The site on this target, a DDE Tnp4 domain-containing protein, poses a mixed chemical problem. Small, largely nonpolar helical residues lie alongside aromatic rings, loops and positively charged arginines, so a binder must cover greasy surface without stranding polar groups away from water.

Target sequence: MVDGTLFPCLDWRARRDLWSVKHGCAGMNVQILVRLNGEFVWASDPYPGSMHDVAALDASGLLEGMDPSGWIGDKGYVGRGMITPHKKPPNGELSEAAKEENRSVNMIRQVVERTIAHIKSWRILHTAYRRPLETFEQTITAALAVYSFTTTP

Starting minibinder, 65 residues: QLHMSKSQLKRFVAKTKRFLRQMQEGPTGDDEEDDRMLRSLANIISLMKRMSPSNKREFRRIFHQ

The two are predicted to dock like this:
Amino acid sequence: MVDGTLFPCLDWRARRDLWSVKHGCAGMNVQILVRLNGEFVWASDPYPGSMHDVAALDASGLLEGMDPSGWIGDKGYVGRGMITPHKKPPNGELSEAAKEENRSVNMIRQVVERTIAHIKSWRILHTAYRRPLETFEQTITAALAVYSFTTTP
Amino acid sequence: QLHMSKSQLKRFVAKTKRFLRQMQEGPTGDDEEDDRMLRSLANIISLMKRMSPSNKREFRRIFHQ
């Protein structure tokens, strides 16, 4: 499953591109790939927080030469060939088959949400970053590398 | 490449586990503490990158015990 997360920062005056309208704060967007068992597989380079998730995914090159038809994403990844949740019709209900598929998608989304929350349990990653911005990308990349190395069985 | 003994690996695993607990539980927002954490992070990454493949496998085995 692919999902994006924002690592927040405080000092963004020199980098207005760090502001994320979606998250209501400044930071950097990282795209995360997680297996169905919760294993952290891959993270993108950090992108400016103003970059939308689908644009960050495209910039990462993750989908180059890949068939994403078996991959799961939230509604923000519509149009990249991934499995996304069904939307309820305006004047009706989802079929039982669509409801069952949404339950499966939501269960897998819970797995990636827990993995992201576990990564962000590290205070330096979930509190607004206070060190010089030129060190921010390196710090994110290093923390994710340590997390990946220590959680691989 | 670094080739660590079993005792060196055990100490490095313990250091890494203490660092991870500090990242989760310790006070942050103090500039000196944040600088110490960033230096520790850089040191751990440097050692991990220089470890031989066999040392990396043994590290993970000990870490998950």
């Amino acid at each position: 499953m692919v999902d994006g997360t924002l690592f927040p920062c405080l000092d963004w005056r020199a980098r207005r591109d760090l502001w994320s309208v979606k998250h209501g704060c400044a930071g950097m967007n990282v795209q995360i790939l997680v297996r169905l068992n919760g294993e952290f597989v891959w993270a993108s380079d950090p992108y400016p927080g103003s970059m939308h998730d689908v644009a960050a995914l495209d910039a990462s090159g993750l989908l180059e030469g890949m068939d994403p038809s078996g991959w799961i994403g939230d509604k923000g990844y519509v149009g990249r060939g991934m499995i996304t949740p069904h939307k309820k019709p305006p004047n009706g209900e989802l079929s039982e088959a669509a409801k069952e598929e949404n339950r499966s998608v939501n269960m897998i989304r819970q797995v990636v949400e827990r993995t992201i929350a576990h990564i962000k349990s590290w205070r330096i990653l979930h509190t607004a970053y206070r060190r010089p911005l030129e060190t921010f990308e390196q710090t994110i990349t290093a923390a994710l590398a340590v997390y990946s190395f220590t959680t691989t069985p | 490449q670094l080739h660590m003994s079993k005792s060196q690996l055990k100490r490095f695993v313990a250091k890494t586990k203490r660092f991870l607990r500090q990242m989760q539980e310790g006070p942050t927002g103090d500039d000196e503490e944040d600088d110490r954490m960033l230096r520790s992070l850089a040191n751990i990454i440097s050692l991990m990158k220089r470890m031989s493949p066999s040392n990396k496998r043994e590290f993970r085995r000990i870490f998950h015990q």

All structures and effects on binding here are computed, reflecting how a predicted interface is judged rather than any measurement. Each step makes a substitution in the best binder so far, called the reference. Residues numbered above 100 belong to the target, and the others mentioned belong to the binder.

## Step 1: Q24S

Q24S shortens a polar side chain in the binder's first helix. The starting design cannot be placed reliably on the target, so Gln24 has no assignable partners. Under Q24S, predicted binding is essentially unaffected. Ser24 rests against target Arg123 in the model, but this brings no evident benefit, and the start remains the reference.

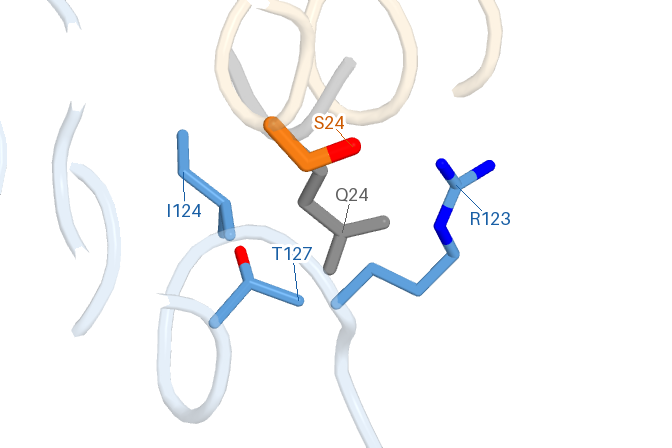
Q24S near target Arg123, Ile124 and Thr127, with the old binder laid onto the new pose, the old side chain gray, the new one orange and target residues blue. Each close-up shows one of several predicted models, with close polar atoms joined by dashes; the discussion ignores those that don't recur across predictions.

## Step 2: K56M

K56M removes a positive charge from the third helix, where the partners of Lys56 are likewise uncertain. The binder ends up with worse predicted binding. Neither version settles into a trustworthy position, so contacts cannot explain the difference. Lys56 stays.

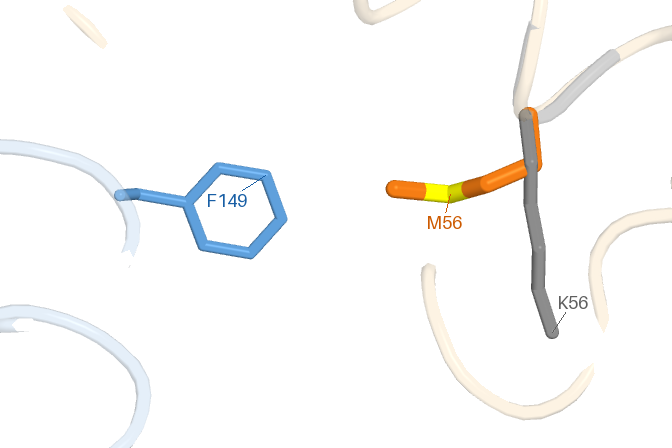
K56M beside target Phe149, with the old binder laid onto the new pose.

## Step 3: A42F

A42F puts an aromatic ring in the second helix, where Ala42 has no reliably placed contacts. If this substitution is made, the binder is expected to bind far better. The complex now has a well-defined arrangement, with Phe42 against target Gln138 and Ala142. The larger side chain probably reaches surface that a methyl group cannot. This variant becomes the reference.

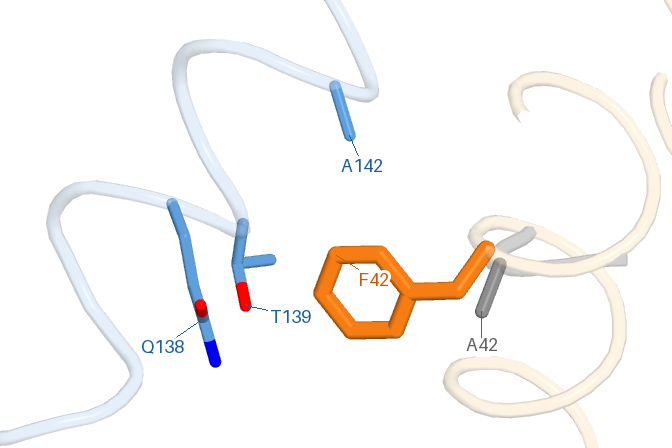
A42F with target Gln138, Thr139 and Ala142.

## Step 4: I45K

One helical turn along, I45K replaces an isoleucine that touches target Ala145 and Val146. What I45K does to predicted binding is strengthen it, and it is carried forward.

Lys45 lies against Ala142 and Ala145, while target Arg123 loses its salt bridge to Asp34 and its packing with Met37. These contacts do not readily explain the gain. One possibility is that isoleucine, which branches at the beta carbon next to the backbone, fits this helical position less comfortably than lysine does.

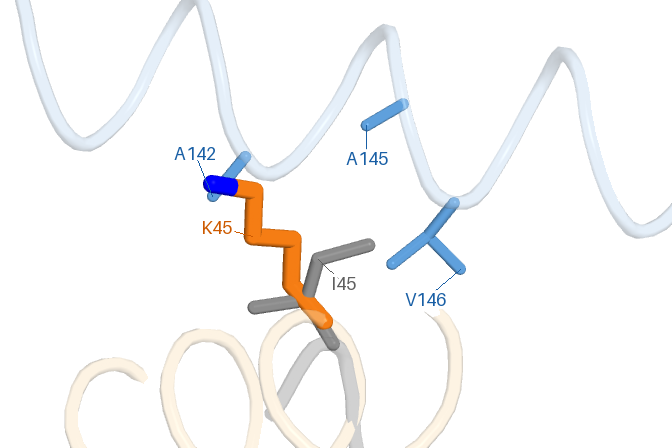
I45K with target Ala142, Ala145 and Val146.

## Step 5: K45L

K45L exchanges that lysine, resting on target Ala142 and Ala145, for a nonpolar residue. Against the reference, the variant roughly ties on predicted affinity. Leu45 touches both alanines and Val146, while Phe42 loses a contact with target Thr139. The tie suggests that lysine's advantage over isoleucine does not depend on charge, and leucine also lacks a beta branch. Lys45 is retained.

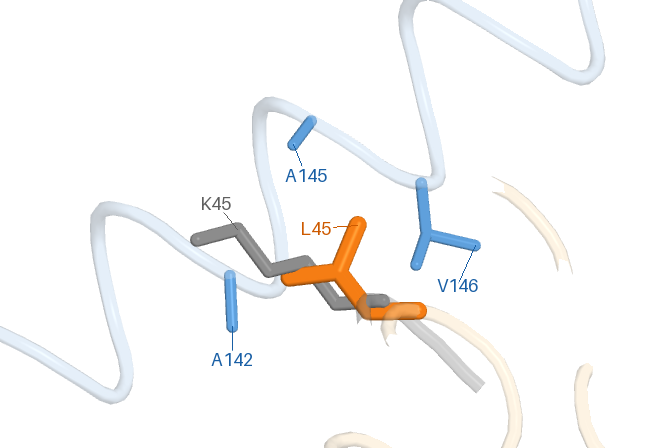
K45L with target Ala142, Ala145 and Val146.

## Step 6: L38K

L38K introduces a charge in the second helix, where Leu38 nestles among target Ile124, Arg131 and Thr139. Under L38K, modelled binding is far worse, and the binder can no longer be placed with confidence. The likely cost is lost hydrophobic packing, together with a partly buried positive charge close to an arginine. Leu38 stays.

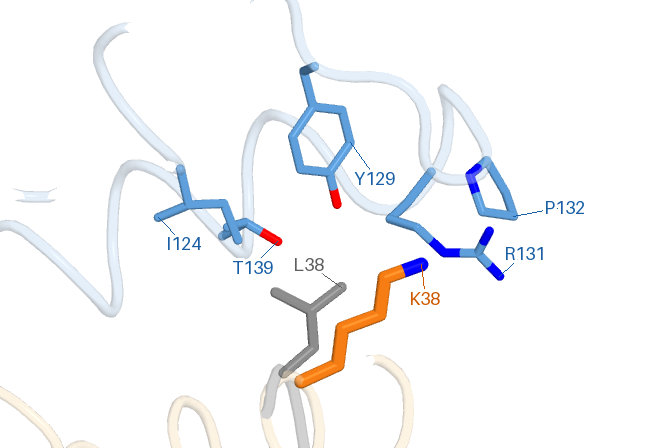
L38K laid onto the earlier design's pose, among target Ile124, Tyr129, Arg131, Pro132 and Thr139.

## Step 7: R60V

R60V shortens a third-helix arginine that lies along target Phe149, Thr152 and Pro153 and hydrogen-bonds to the Phe149 backbone. With R60V, the binder ends up binding worse in the prediction. Val60 touches only Pro153, and binder His64 loses its packing against Thr151 and its hydrogen bond to the Thr152 backbone. Valine seems to lack the reach and polar tip needed to hold this end of the target, and Arg60 is kept.

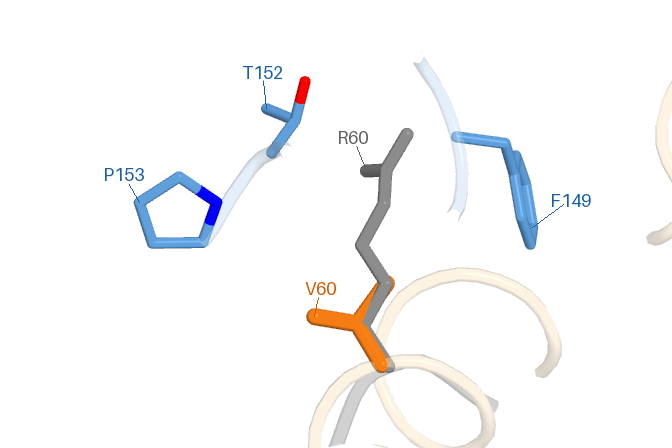
R60V with target Phe149, Thr152 and Pro153.

## Step 8: F63T

F63T replaces a third-helix ring that sits against target Thr150. If F63T is made, the binder is predicted to bind worse. Thr63 only grazes Thr150. Met51 also loses contact with Phe149, and Arg60 loses its hydrogen bond to that residue's backbone and its packing with Thr152. A weaker hold on Thr150 may loosen the whole neighborhood. The reference is unchanged.

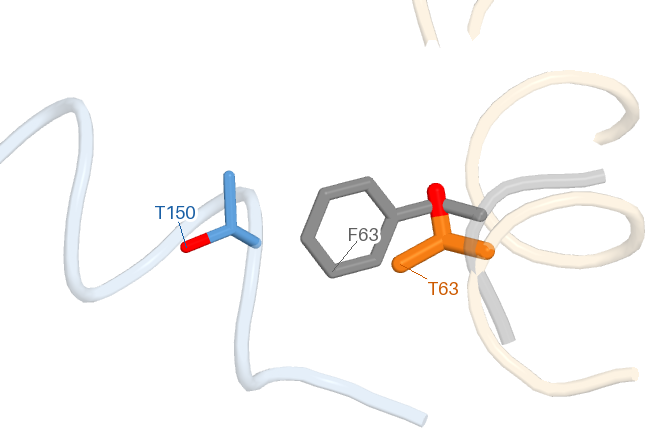
F63T beside target Thr150.

## Step 9: L20Q

L20Q makes a first-helix position polar, replacing a leucine that contacts target Trp122 and Thr150. Its computed effect is to leave binding about as it is. Gln20 keeps the Trp122 contact but not the one with Thr150, which suggests that the latter is dispensable from this position. Leu20 remains.

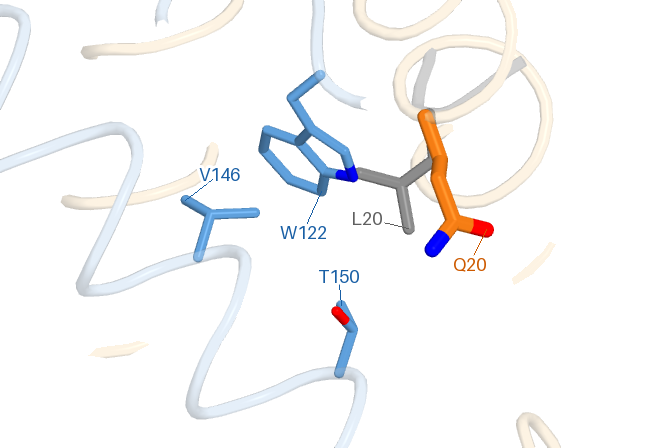
L20Q with target Trp122, Val146 and Thr150.

## Step 10: M51L

M51L alters the loop between the second and third helices, where Met51 leans on target Phe149. Against the reference, the variant comes out about level on predicted affinity. Leu51 hardly reaches the ring, so close packing from this loop appears to matter little. The substitution is not carried forward.

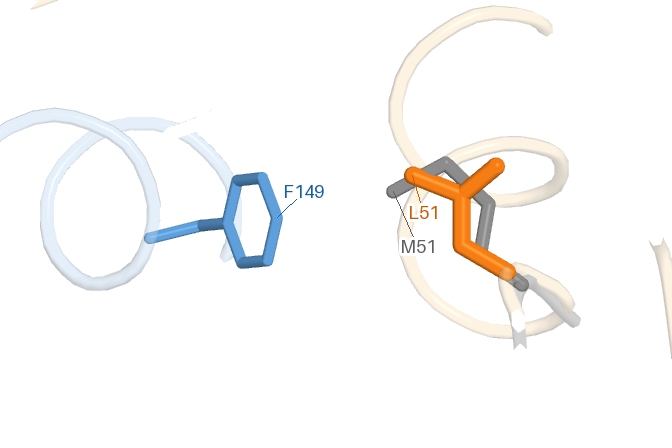
M51L beside target Phe149.

## Step 11: M23Q

M23Q places an amide in the first helix. Met23 packs against target Trp122 and Ile124, and its backbone hydrogen-bonds to that of Arg123. Under M23Q, predicted binding is better, and the variant becomes the reference.

Gln23 preserves those interactions and adds hydrogen bonds to the backbone of Arg123 and Ile124. Nearby, Phe19 now meets Trp122, Gln24 hydrogen-bonds to Ser121, and Gly26 forms a backbone hydrogen bond with Arg123, although His64 no longer packs against Thr151. Glutamine probably suits the site because it resembles methionine in size and flexibility while also satisfying polar backbone groups.

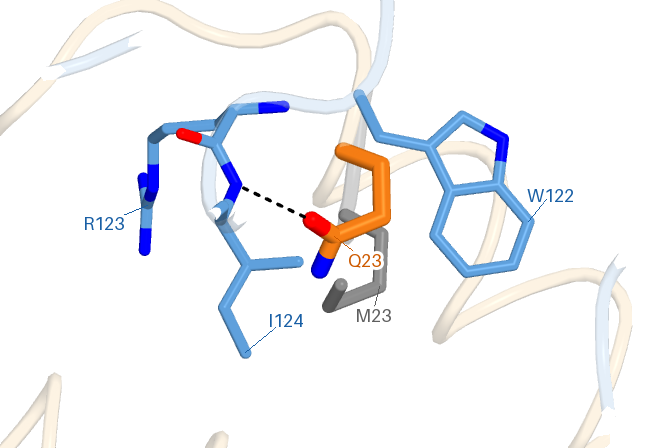
M23Q with target Trp122, Arg123 and Ile124.

## Step 12: F42Q

F42Q removes the second-helix ring that now covers target Gln138, Thr139 and Ala142. As modelled, the binder ends up binding about as well as before.

Gln42 hydrogen-bonds to the Gln138 backbone. Thr28 and Met37 gain contacts with Arg123, while the recently formed Gln24 and Gly26 hydrogen bonds disappear, as does a salt bridge from Asp31 to Arg130. Aromatic character thus seems optional if the side chain can reach the target helix. Phe42 is kept.

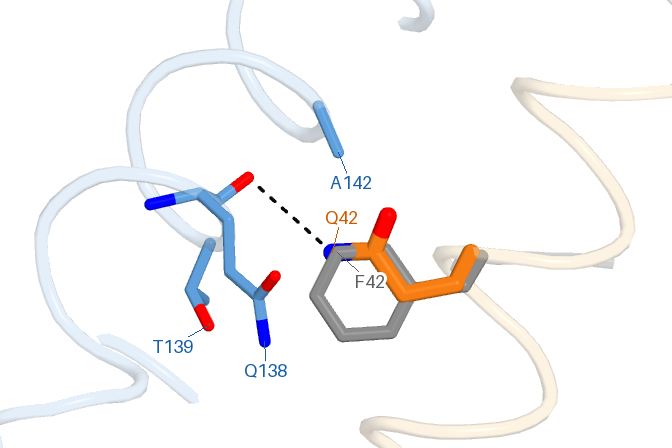
F42Q with target Gln138, Thr139 and Ala142.

## Step 13: K45Q

K45Q neutralizes the second-helix lysine, which in this reference touches only target Ala142. If K45Q is made, the binder is expected to bind about equally well. Gln45 keeps that contact, while Met37 gains packing with Arg123 and Gln24 loses its bond to Ser121. Charge again appears unimportant, and another residue without a beta branch is tolerated. Lys45 stays.

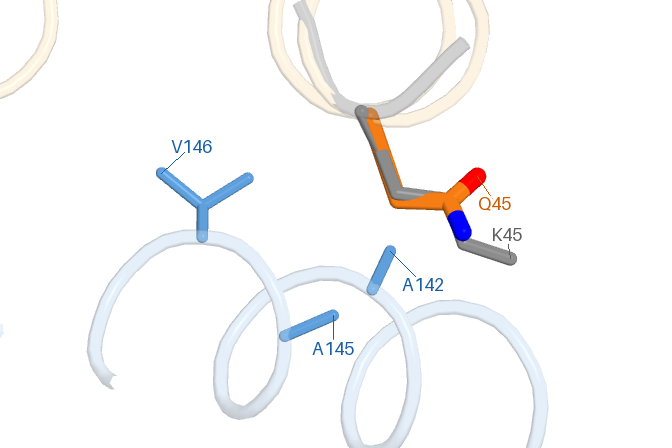
K45Q with target Ala142, Ala145 and Val146.

## Step 14: F42W

F42W enlarges the ring that lies on target Gln138, Thr139 and Ala142. What this does to predicted binding is leave it much the same. Trp42 packs against Thr135 and Gln138 and hydrogen-bonds to Thr139, with the same changes at Met37 and Gln24 as in the previous step. Once this position reaches the target, extra bulk apparently adds little. The reference keeps Phe42.

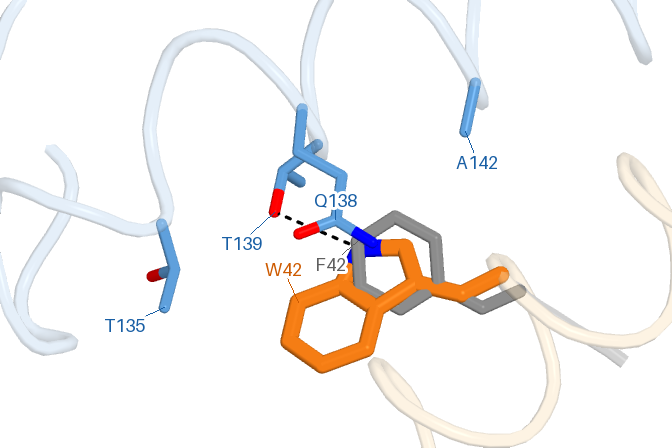
F42W with target Thr135, Gln138, Thr139 and Ala142.

## Step 15: R60K

R60K swaps one long, positive side chain for another in the third helix, where Arg60 currently contacts target Phe149 and Thr152. Against the reference, the variant effectively ties on computed affinity.

Lys60 keeps both partners, reaches Pro153, and hydrogen-bonds to Thr152 and to the backbone of Thr152 and Pro153. His64 meanwhile loses its own bond to the Thr152 backbone. Taken with the valine result, this suggests that length and a charged, hydrogen-bonding tip matter more than arginine itself. Arg60 remains.

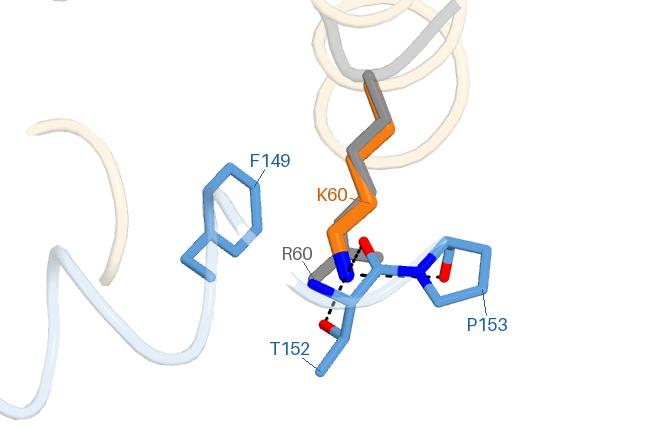
R60K with target Phe149, Thr152 and Pro153.

## Step 16: F63N

F63N puts a small amide in place of the third-helix ring resting on target Thr150. Under F63N, predicted binding is about unchanged, and Phe63 is retained.

Asn63 hydrogen-bonds to the Thr150 backbone as His64 stops doing so. Farther away, Arg123 gains a salt bridge with Glu25 and packing with Met37, and Gln24 releases Ser121. Asparagine's hydrogen bond may compensate for the missing ring in a way that threonine does not, though the two are compared with different references.

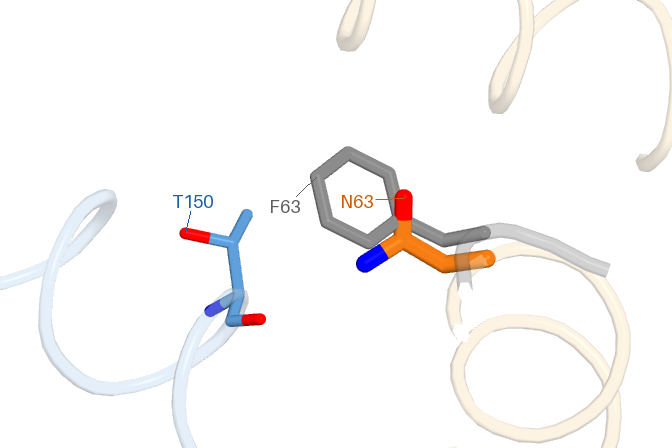
F63N beside target Thr150.

## Step 17: Q23Y

Q23Y brings a bulky ring to the first helix, where Gln23 packs against target Trp122 and Ile124 and hydrogen-bonds to the backbone of Arg123 and Ile124. With Q23Y, the binder ends up with far worse predicted binding.

Tyr23 retains only the Trp122 contact. Gln24 also loses its bond to Ser121, Asp31 its packing with Arg131, and Met37 its packing with Ile124. The rigid ring probably cannot fit where methionine and glutamine do, preventing the backbones from meeting. Gln23 stays.

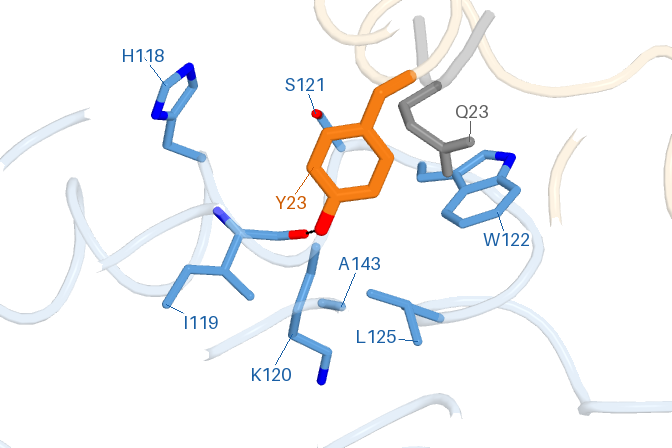
Q23Y with nearby target residues including Ser121, Trp122, Leu125 and Ala143.

## The best design and what the target wants

The best design in the series is M23Q+A42F+I45K, which has a confidently modelled interface and is predicted to bind far better than the start.

Final sequence: QLHMSKSQLKRFVAKTKRFLRQQQEGPTGDDEEDDRMLRSLFNIKSLMKRMSPSNKREFRRIFHQ

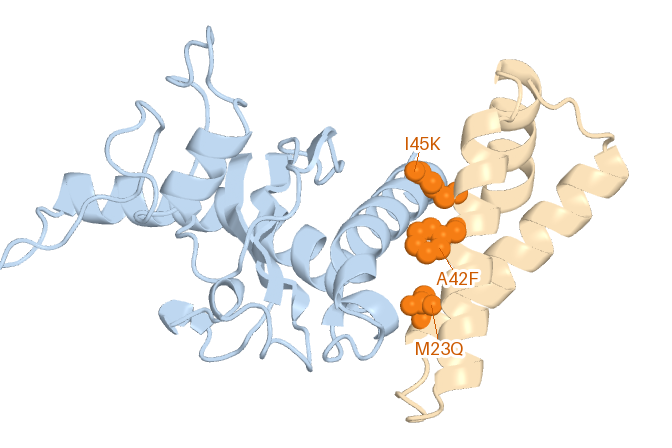
The whole final complex, with the target pale blue, the binder pale orange and side chains that differ from the start shown as orange spheres.

The predictions favor a hydrophobic center on the binder's second helix. Leu38 sits among target Ile124, Tyr129, Arg131 and Thr139, and position 42 needs more reach than alanine offers, with phenylalanine, glutamine and tryptophan serving similarly. Position 45 accepts lysine, leucine or glutamine, while isoleucine fares less well. Leu41, Ile44 and Met48 extend the nonpolar face over Val146, and Asp31, Asp34 and Asp35 pair with the cluster of target Arg123, Arg130 and Arg131, although no substitution tests these roles.

On the flanks, the predictions favor packing combined with hydrogen bonds to the target's backbone. Glutamine is the best residue tried at position 23, beside target Trp122, Arg123 and Ile124. Near target Phe149 and Thr150, position 60 suits a long arginine or lysine, and position 63 either a phenylalanine that packs or an asparagine that hydrogen-bonds. Positions 20 and 51 tolerate the changes tried.

The predictions weigh most heavily against lysine at position 38 and tyrosine at 23. They also disfavor valine at 60, threonine at 63 and, in the starting design, methionine at 56.